Side-chain choices in a minibinder against Serratia fumarase D

The surface of Serratia fumarase D covered by this binder is formed by two helices and their adjoining loops, and it mixes aliphatic side chains with charged ones. The binder, an 80-residue miniprotein, lays two helices of its own across it. Every structure and outcome here reflects how a predictive model sees the interface, and none comes from an experiment.

Target sequence: MIDYSLYGLNENDVDEYRTQICCLIGKSVIQVLSSNKPISKQNLISYLLHEVERQSDDYFQKLYRAAIEVIGVNGR

Starting binder sequence: SSLEEELAELEAELAGLKTDRTDYKGVLVYLEGKMAQAAANGRPPDPVIVFWFGRIQEMLAQAEELIPEAEAEIAEVKAQ

The predicted pose of the binder on its target:
Amino acid sequence: MIDYSLYGLNENDVDEYRTQICCLIGKSVIQVLSSNKPISKQNLISYLLHEVERQSDDYFQKLYRAAIEVIGVNGR
Amino acid sequence: SSLEEELAELEAELAGLKTDRTDYKGVLVYLEGKMAQAAANGRPPDPVIVFWFGRIQEMLAQAEELIPEAEAEIAEVKAQ
């Protein structure tokens, strides 16, 4: 179970957060594969770090953080 | 489960930890590059880069701590 409050996300919208996090992770997989790179924590996290640096919206930065933590803690 | 199954699970766990170590080192190279770029421009690094530098270091440290523990468990099972 992901505790979205650790990332400053409203607990009342858990289904929306899960959908958006899945979309971010799925996007990272598509981009890494399109670059002819293997799927790995390094490649997925590095892509998401590149994207989160470009985000000015605090809400999206929290979603990117959640996505990266999911990959780092649960990825294998 | 048999000792053979236990050993296979431990070997898979160790391989995963070693892969994590390699992956986190690669992410740290990326983050170090971003901080060096900021320093070369006379600017502080982006706070989000500083945060993740620390967080990925924690993930790497955890993997590095668990690797010798997994190796010791494997050695113990093999000595059975």

Each mutant is made from the running best, initially the starting design, and compared with it. Mutations are always in the binder, and target residues are identified as such.

The first mutant, Arg55 to Met, underperforms badly in silico. On the second helix, Arg55 lies against target Glu69 and forms a salt bridge with it. Methionine is long but uncharged, and the model can no longer place the binder reliably, which suggests that the charge pair matters.

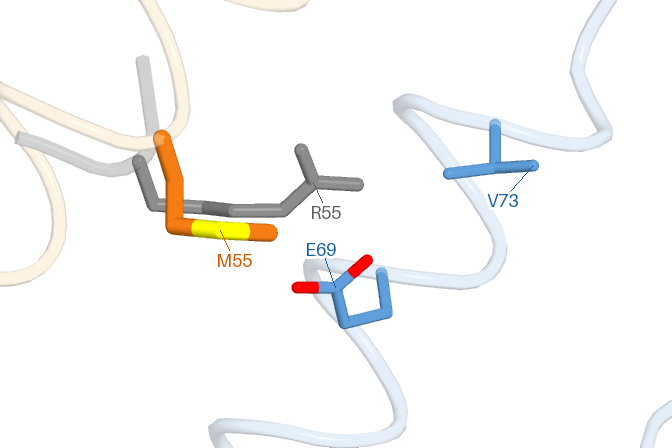
Arg55 to Met beside target Glu69 and Val73, with the old side chain in gray, the new one in orange and target residues in blue. Here and below, any dashes link polar atoms that lie close in one sampled model; the description keeps to bonds found in a majority of the models.

Asp23 to Tyr, on the first helix, is predicted to bind far more weakly. Asp23 rests against target Lys41 and Gln42 and hydrogen bonds to the backbone of that lysine. With tyrosine, no dependable complex emerges, perhaps because a large ring cannot reproduce this close polar contact.

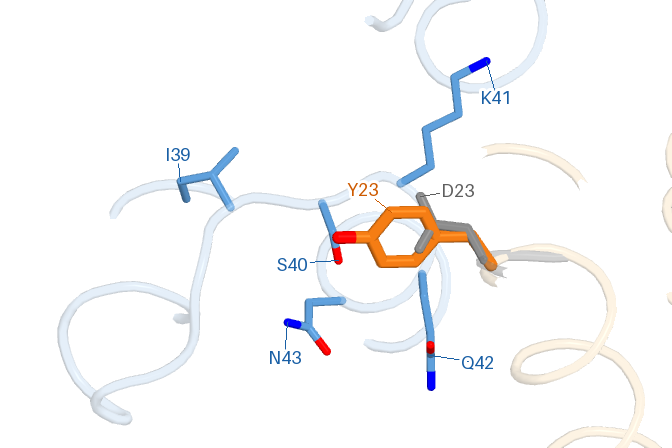
Asp23 to Tyr, overlaid on the earlier design's pose, near target Ser40, Lys41 and Gln42.

Changing Trp52 to Tyr leaves predicted binding about the same. From the second helix, tryptophan spans target Leu49, Arg65, Ile68 and Glu69. Tyrosine still covers the first three and hydrogen bonds to target Glu69 and the Arg65 backbone, which may make up for its smaller ring. The running best keeps Trp52.

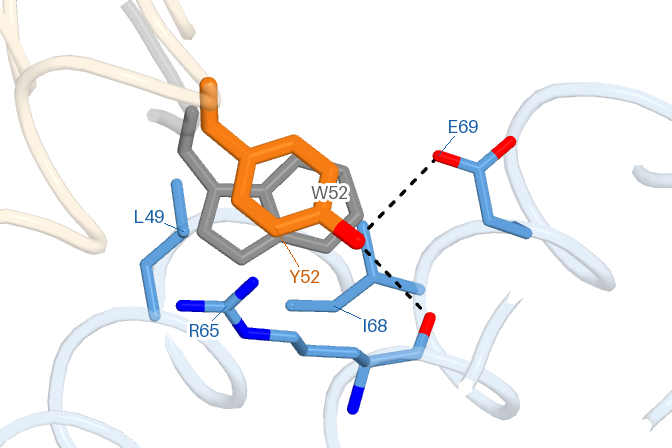
Trp52 to Tyr among target Leu49, Arg65, Ile68 and Glu69.

Asp23 to Glu together with Arg55 to Lys gives a much poorer predicted binder. Both charges are preserved, yet the binder's placement becomes uncertain. Glutamate may be too long for the backbone hydrogen bond at target Lys41, or lysine may meet target Glu69 less well than arginine's broad guanidinium group. The two effects cannot be separated here.

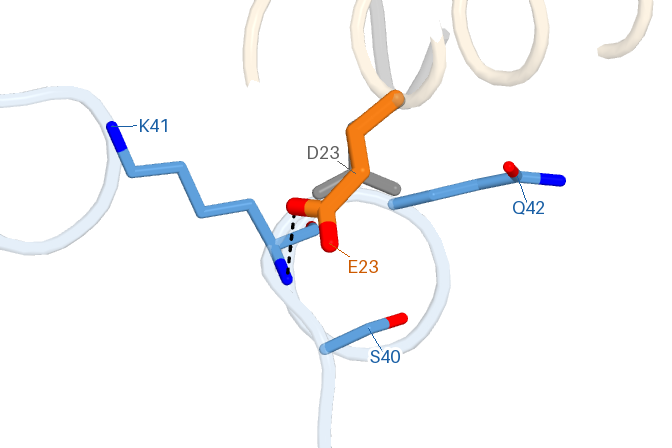
Asp23 to Glu beside target Ser40, Lys41 and Gln42.

With Val27 to Asn and Trp52 to Ile, the design is far less likely to bind, by the model, and has no convincing bound arrangement. Val27, on the first helix, ordinarily sits against target Gln42 and Ile45. Asparagine brings a polar amide to that spot, while isoleucine removes the broad ring reaching from target Leu49 to Glu69. Either could be responsible.

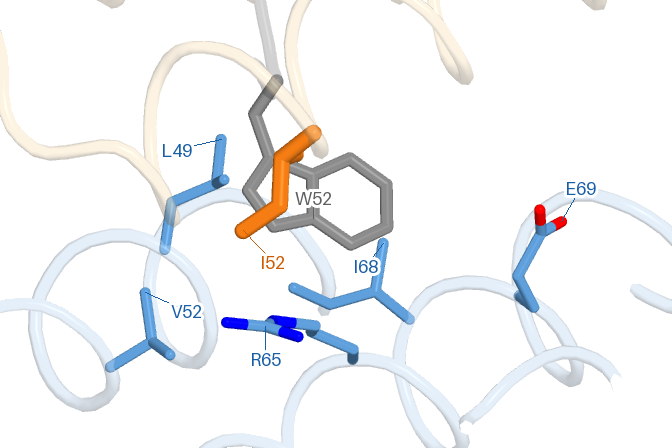
Trp52 to Ile among target Leu49, Val52, Arg65, Ile68 and Glu69.

The pair Tyr24 to Glu and Ile49 to His underperforms by a wide margin in silico. On the first helix, Tyr24 hydrogen bonds to target Lys41 and the Gly72 backbone, while on the second, Ile49 leans on target Glu53. Both replacements are more polar and may cost packing, but the modelled complex is too uncertain to show how.

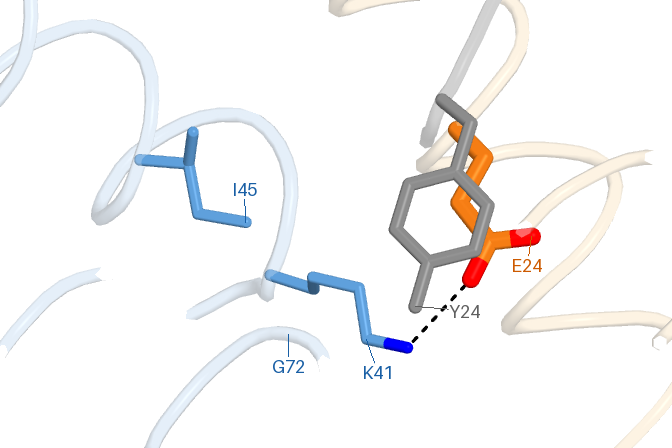
Tyr24 to Glu near target Lys41, Ile45 and Gly72.

Phe51 to Glu, on the second helix, is predicted to bind more weakly. The phenyl ring lies against target Arg65, and glutamate replaces this contact with a salt bridge. An exposed ion pair competes with water, so it may be worth less than an aromatic face against the same arginine.

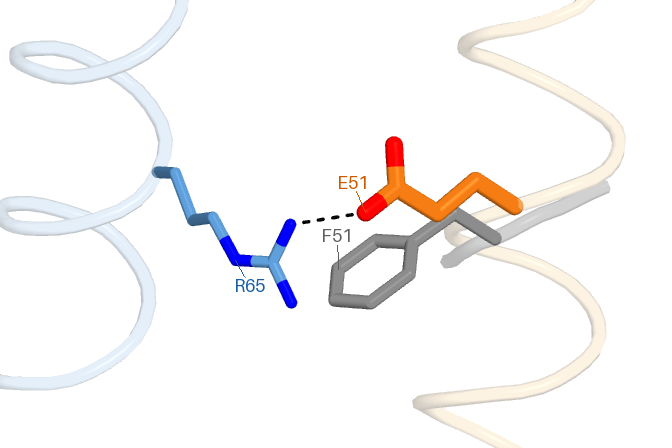
Phe51 to Glu beside target Arg65.

Combining Tyr24 to Phe with Met59 to Phe outperforms the running best in silico. Phe24 gives up the tyrosine's hydrogen bonds and instead packs against target Lys41 and Gly72. On the second helix, Met59 touches only target Gly72, whereas Phe59 also reaches target Glu69 and Val73. Elsewhere, binder Val48 loses contact with target Val52. Glycine's lack of a side chain plausibly leaves room for flat rings to settle, though neither mutation can be credited alone. Both are carried forward.

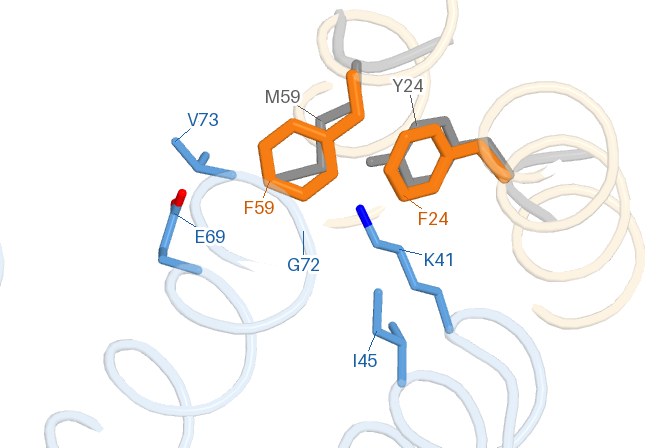
Tyr24 to Phe and Met59 to Phe with target Lys41, Ile45, Glu69, Gly72 and Val73.

Asp20 to Lys with Asp23 to Tyr makes binding much less likely, by the model, which finds no trustworthy placement. Asp20, on the first helix, forms a salt bridge with target Lys41, so lysine would bring like charges together. Tyr23 was already very damaging alone, however, and the cost of the charge reversal remains unknown.

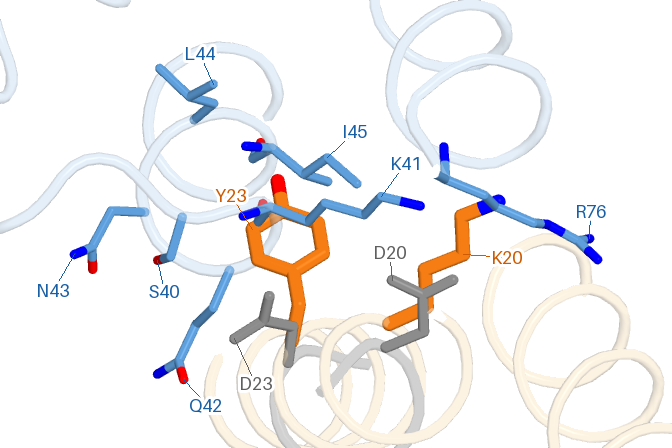
Asp20 to Lys and Asp23 to Tyr, overlaid on the earlier design's pose, near target Lys41, Gln42 and Arg76.

Val27 to Ser plus Phe59 to Tyr is predicted to bind far more weakly, with no well-defined complex. Serine offers less nonpolar surface to target Gln42 and Ile45, and tyrosine adds a hydroxyl where the ring meets target Glu69, Gly72 and Val73. Burying either hydroxyl without a partner could be costly.

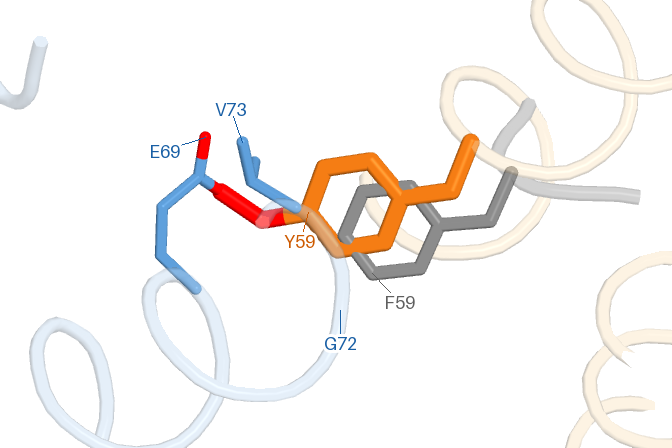
Phe59 to Tyr beside target Glu69, Gly72 and Val73.

Asp46 to Lys, in the loop between the binder's helices, yields a better predicted binder. Aspartate holds a negative charge close to target Glu53. Lysine lies against that glutamate, and binder Val48 regains its contact with target Val52. Exchanging repulsion for attraction is the likely explanation, and Lys46 joins the running best.

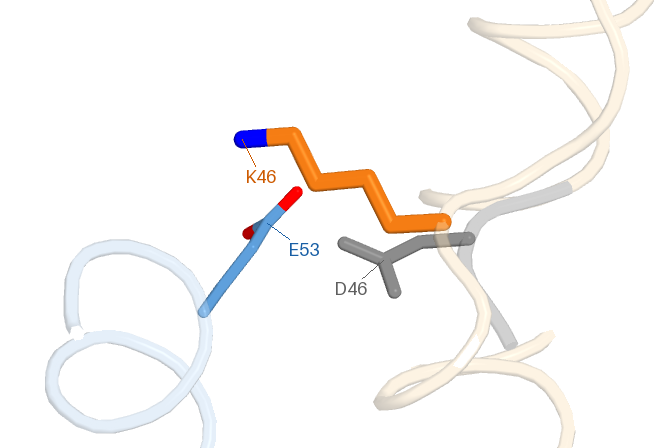
Asp46 to Lys beside target Glu53.

The Tyr30 to Leu mutant performs about as well as the running best in silico. From the first helix, tyrosine covers target Leu49 and His50. Leucine touches target Ser46 instead, while binder Lys34 gains packing against target Glu53. The exchange appears roughly even, and Tyr30 stays.

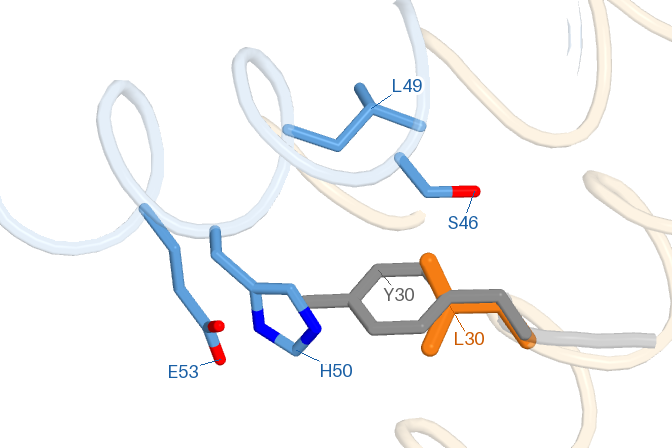
Tyr30 to Leu near target Ser46, Leu49, His50 and Glu53.

Val27 to Ala produces a far poorer predicted binder. Valine fits against target Gln42 and Ile45, but alanine only grazes these and target Ser46. Binder Phe24 picks up contact with target Ile45, and binder Asp20 loses a salt bridge to target Arg76. This single mutation suggests that valine's two methyl groups fill important space, consistent with the double mutants containing Asn27 and Ser27.

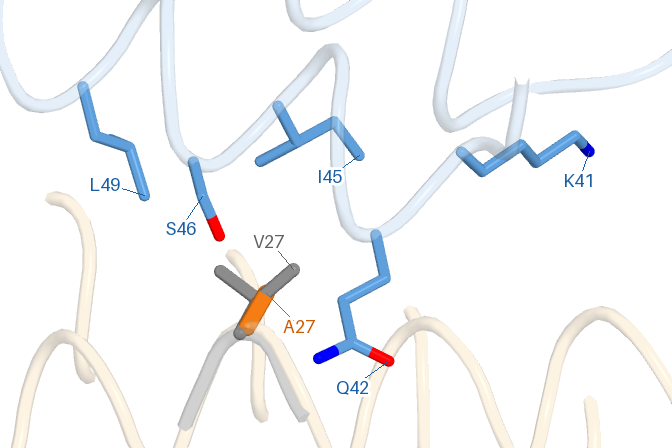
Val27 to Ala among target Lys41, Gln42, Ile45, Ser46 and Leu49.

Thr22 to Ser makes no appreciable difference to predicted binding. Either side chain at this first-helix position merely brushes target Gln42, so the lost methyl group probably has little to do at the interface. Thr22 is retained.

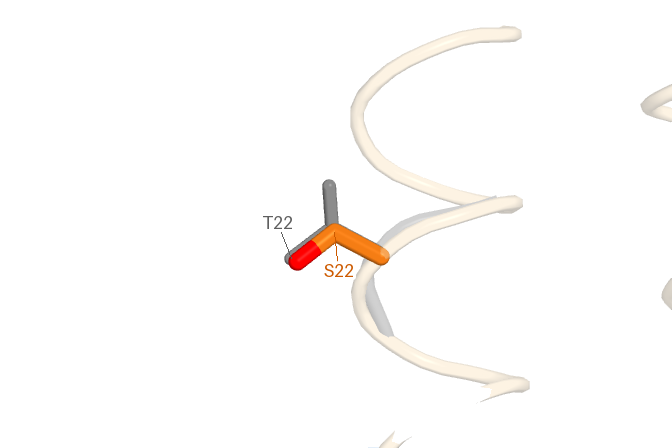
Thr22 to Ser, with no target residue near enough to be drawn.

After Trp52 to Lys, the design is much less likely to bind, by the model. The ring that covers target Leu49, Arg65, Ile68 and Glu69 is gone, and the binder has no reliable position. A slender, positive side chain probably covers this patch poorly and may repel target Arg65. The tolerance of tyrosine points to a preference for an aromatic ring.

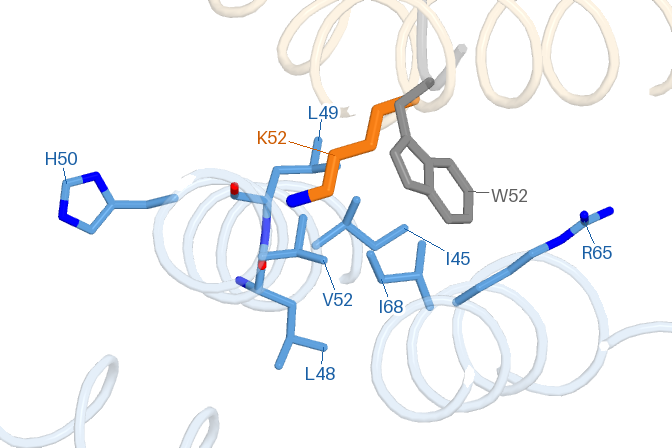
Trp52 to Lys, overlaid on the earlier design's pose, near target Leu49, Val52, Arg65 and Ile68.

Leu66 to Trp is predicted to bind more tightly. Leucine, well along the second helix, makes no consistent target contact, while the larger indole reaches the target's loop residues Asn74 and Arg76. Binder Glu13 and Glu73 both gain salt bridges to target Arg76, and binder Asp20 trades its bridge to that arginine for a hydrogen bond with target Asn74. The gain seems to come from extending the interface over the end of the target chain. Trp66 is carried forward.

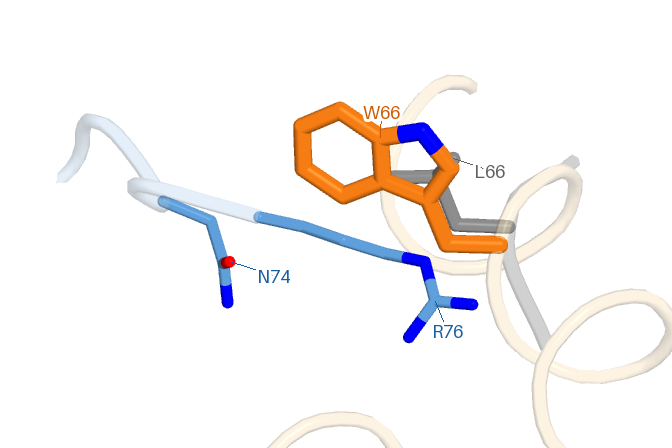
Leu66 to Trp beside target Asn74 and Arg76.

Leu31 to Tyr, on the first helix, greatly underperforms in silico. Tyrosine keeps leucine's contact with target Leu49 and adds a hydrogen bond to target Glu53. However, binder Tyr30 parts from target Leu49, binder Glu13 from target Arg76, and binder Asp20 from target Asn74. The bulkier ring may shift the whole binder enough to break distant contacts. Leu31 stays.

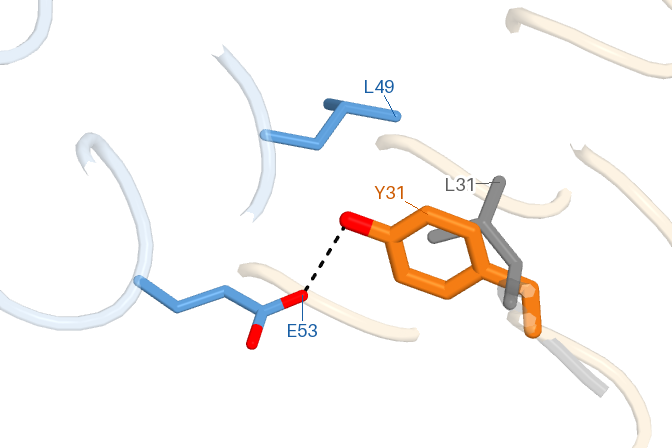
Leu31 to Tyr beside target Leu49 and Glu53.

The best design overall carries Tyr24 to Phe, Asp46 to Lys, Met59 to Phe and Leu66 to Trp. It far outperforms the starting design in silico, and its interface, in which Lys46 forms a salt bridge with target Glu53, is modelled with confidence.

Final binder sequence: SSLEEELAELEAELAGLKTDRTDFKGVLVYLEGKMAQAAANGRPPKPVIVFWFGRIQEFLAQAEEWIPEAEAEIAEVKAQ

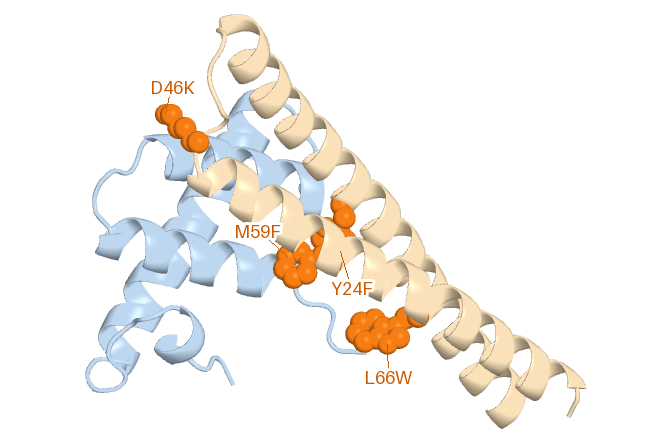
The final complex, with the target in pale blue, the binder in pale orange and the side chains that differ from the start as orange spheres.

Against this target, the predictions favor a closely fitted nonpolar center: valine at binder position 27 against target Ile45, leucine at 31 against target Leu49, and aromatic rings at 51 and 52 beside target Arg65. They also favor phenylalanines at 24 and 59, taken together, around target Gly72, and tryptophan at 66 against target Asn74 and Arg76. Around this center they prefer matched polar groups, with Asp20 and Asp23 at target Lys41, Lys46 at target Glu53 and Arg55 at target Glu69. Binder positions 22 and 30 tolerate the substitutions tried. The changes to avoid, by the model, are shrinking residue 27, putting tyrosine at 23 or 31, replacing the rings at 51 or 52 with charged side chains, removing the charge at 55, and leaving an acid at 46 facing target Glu53.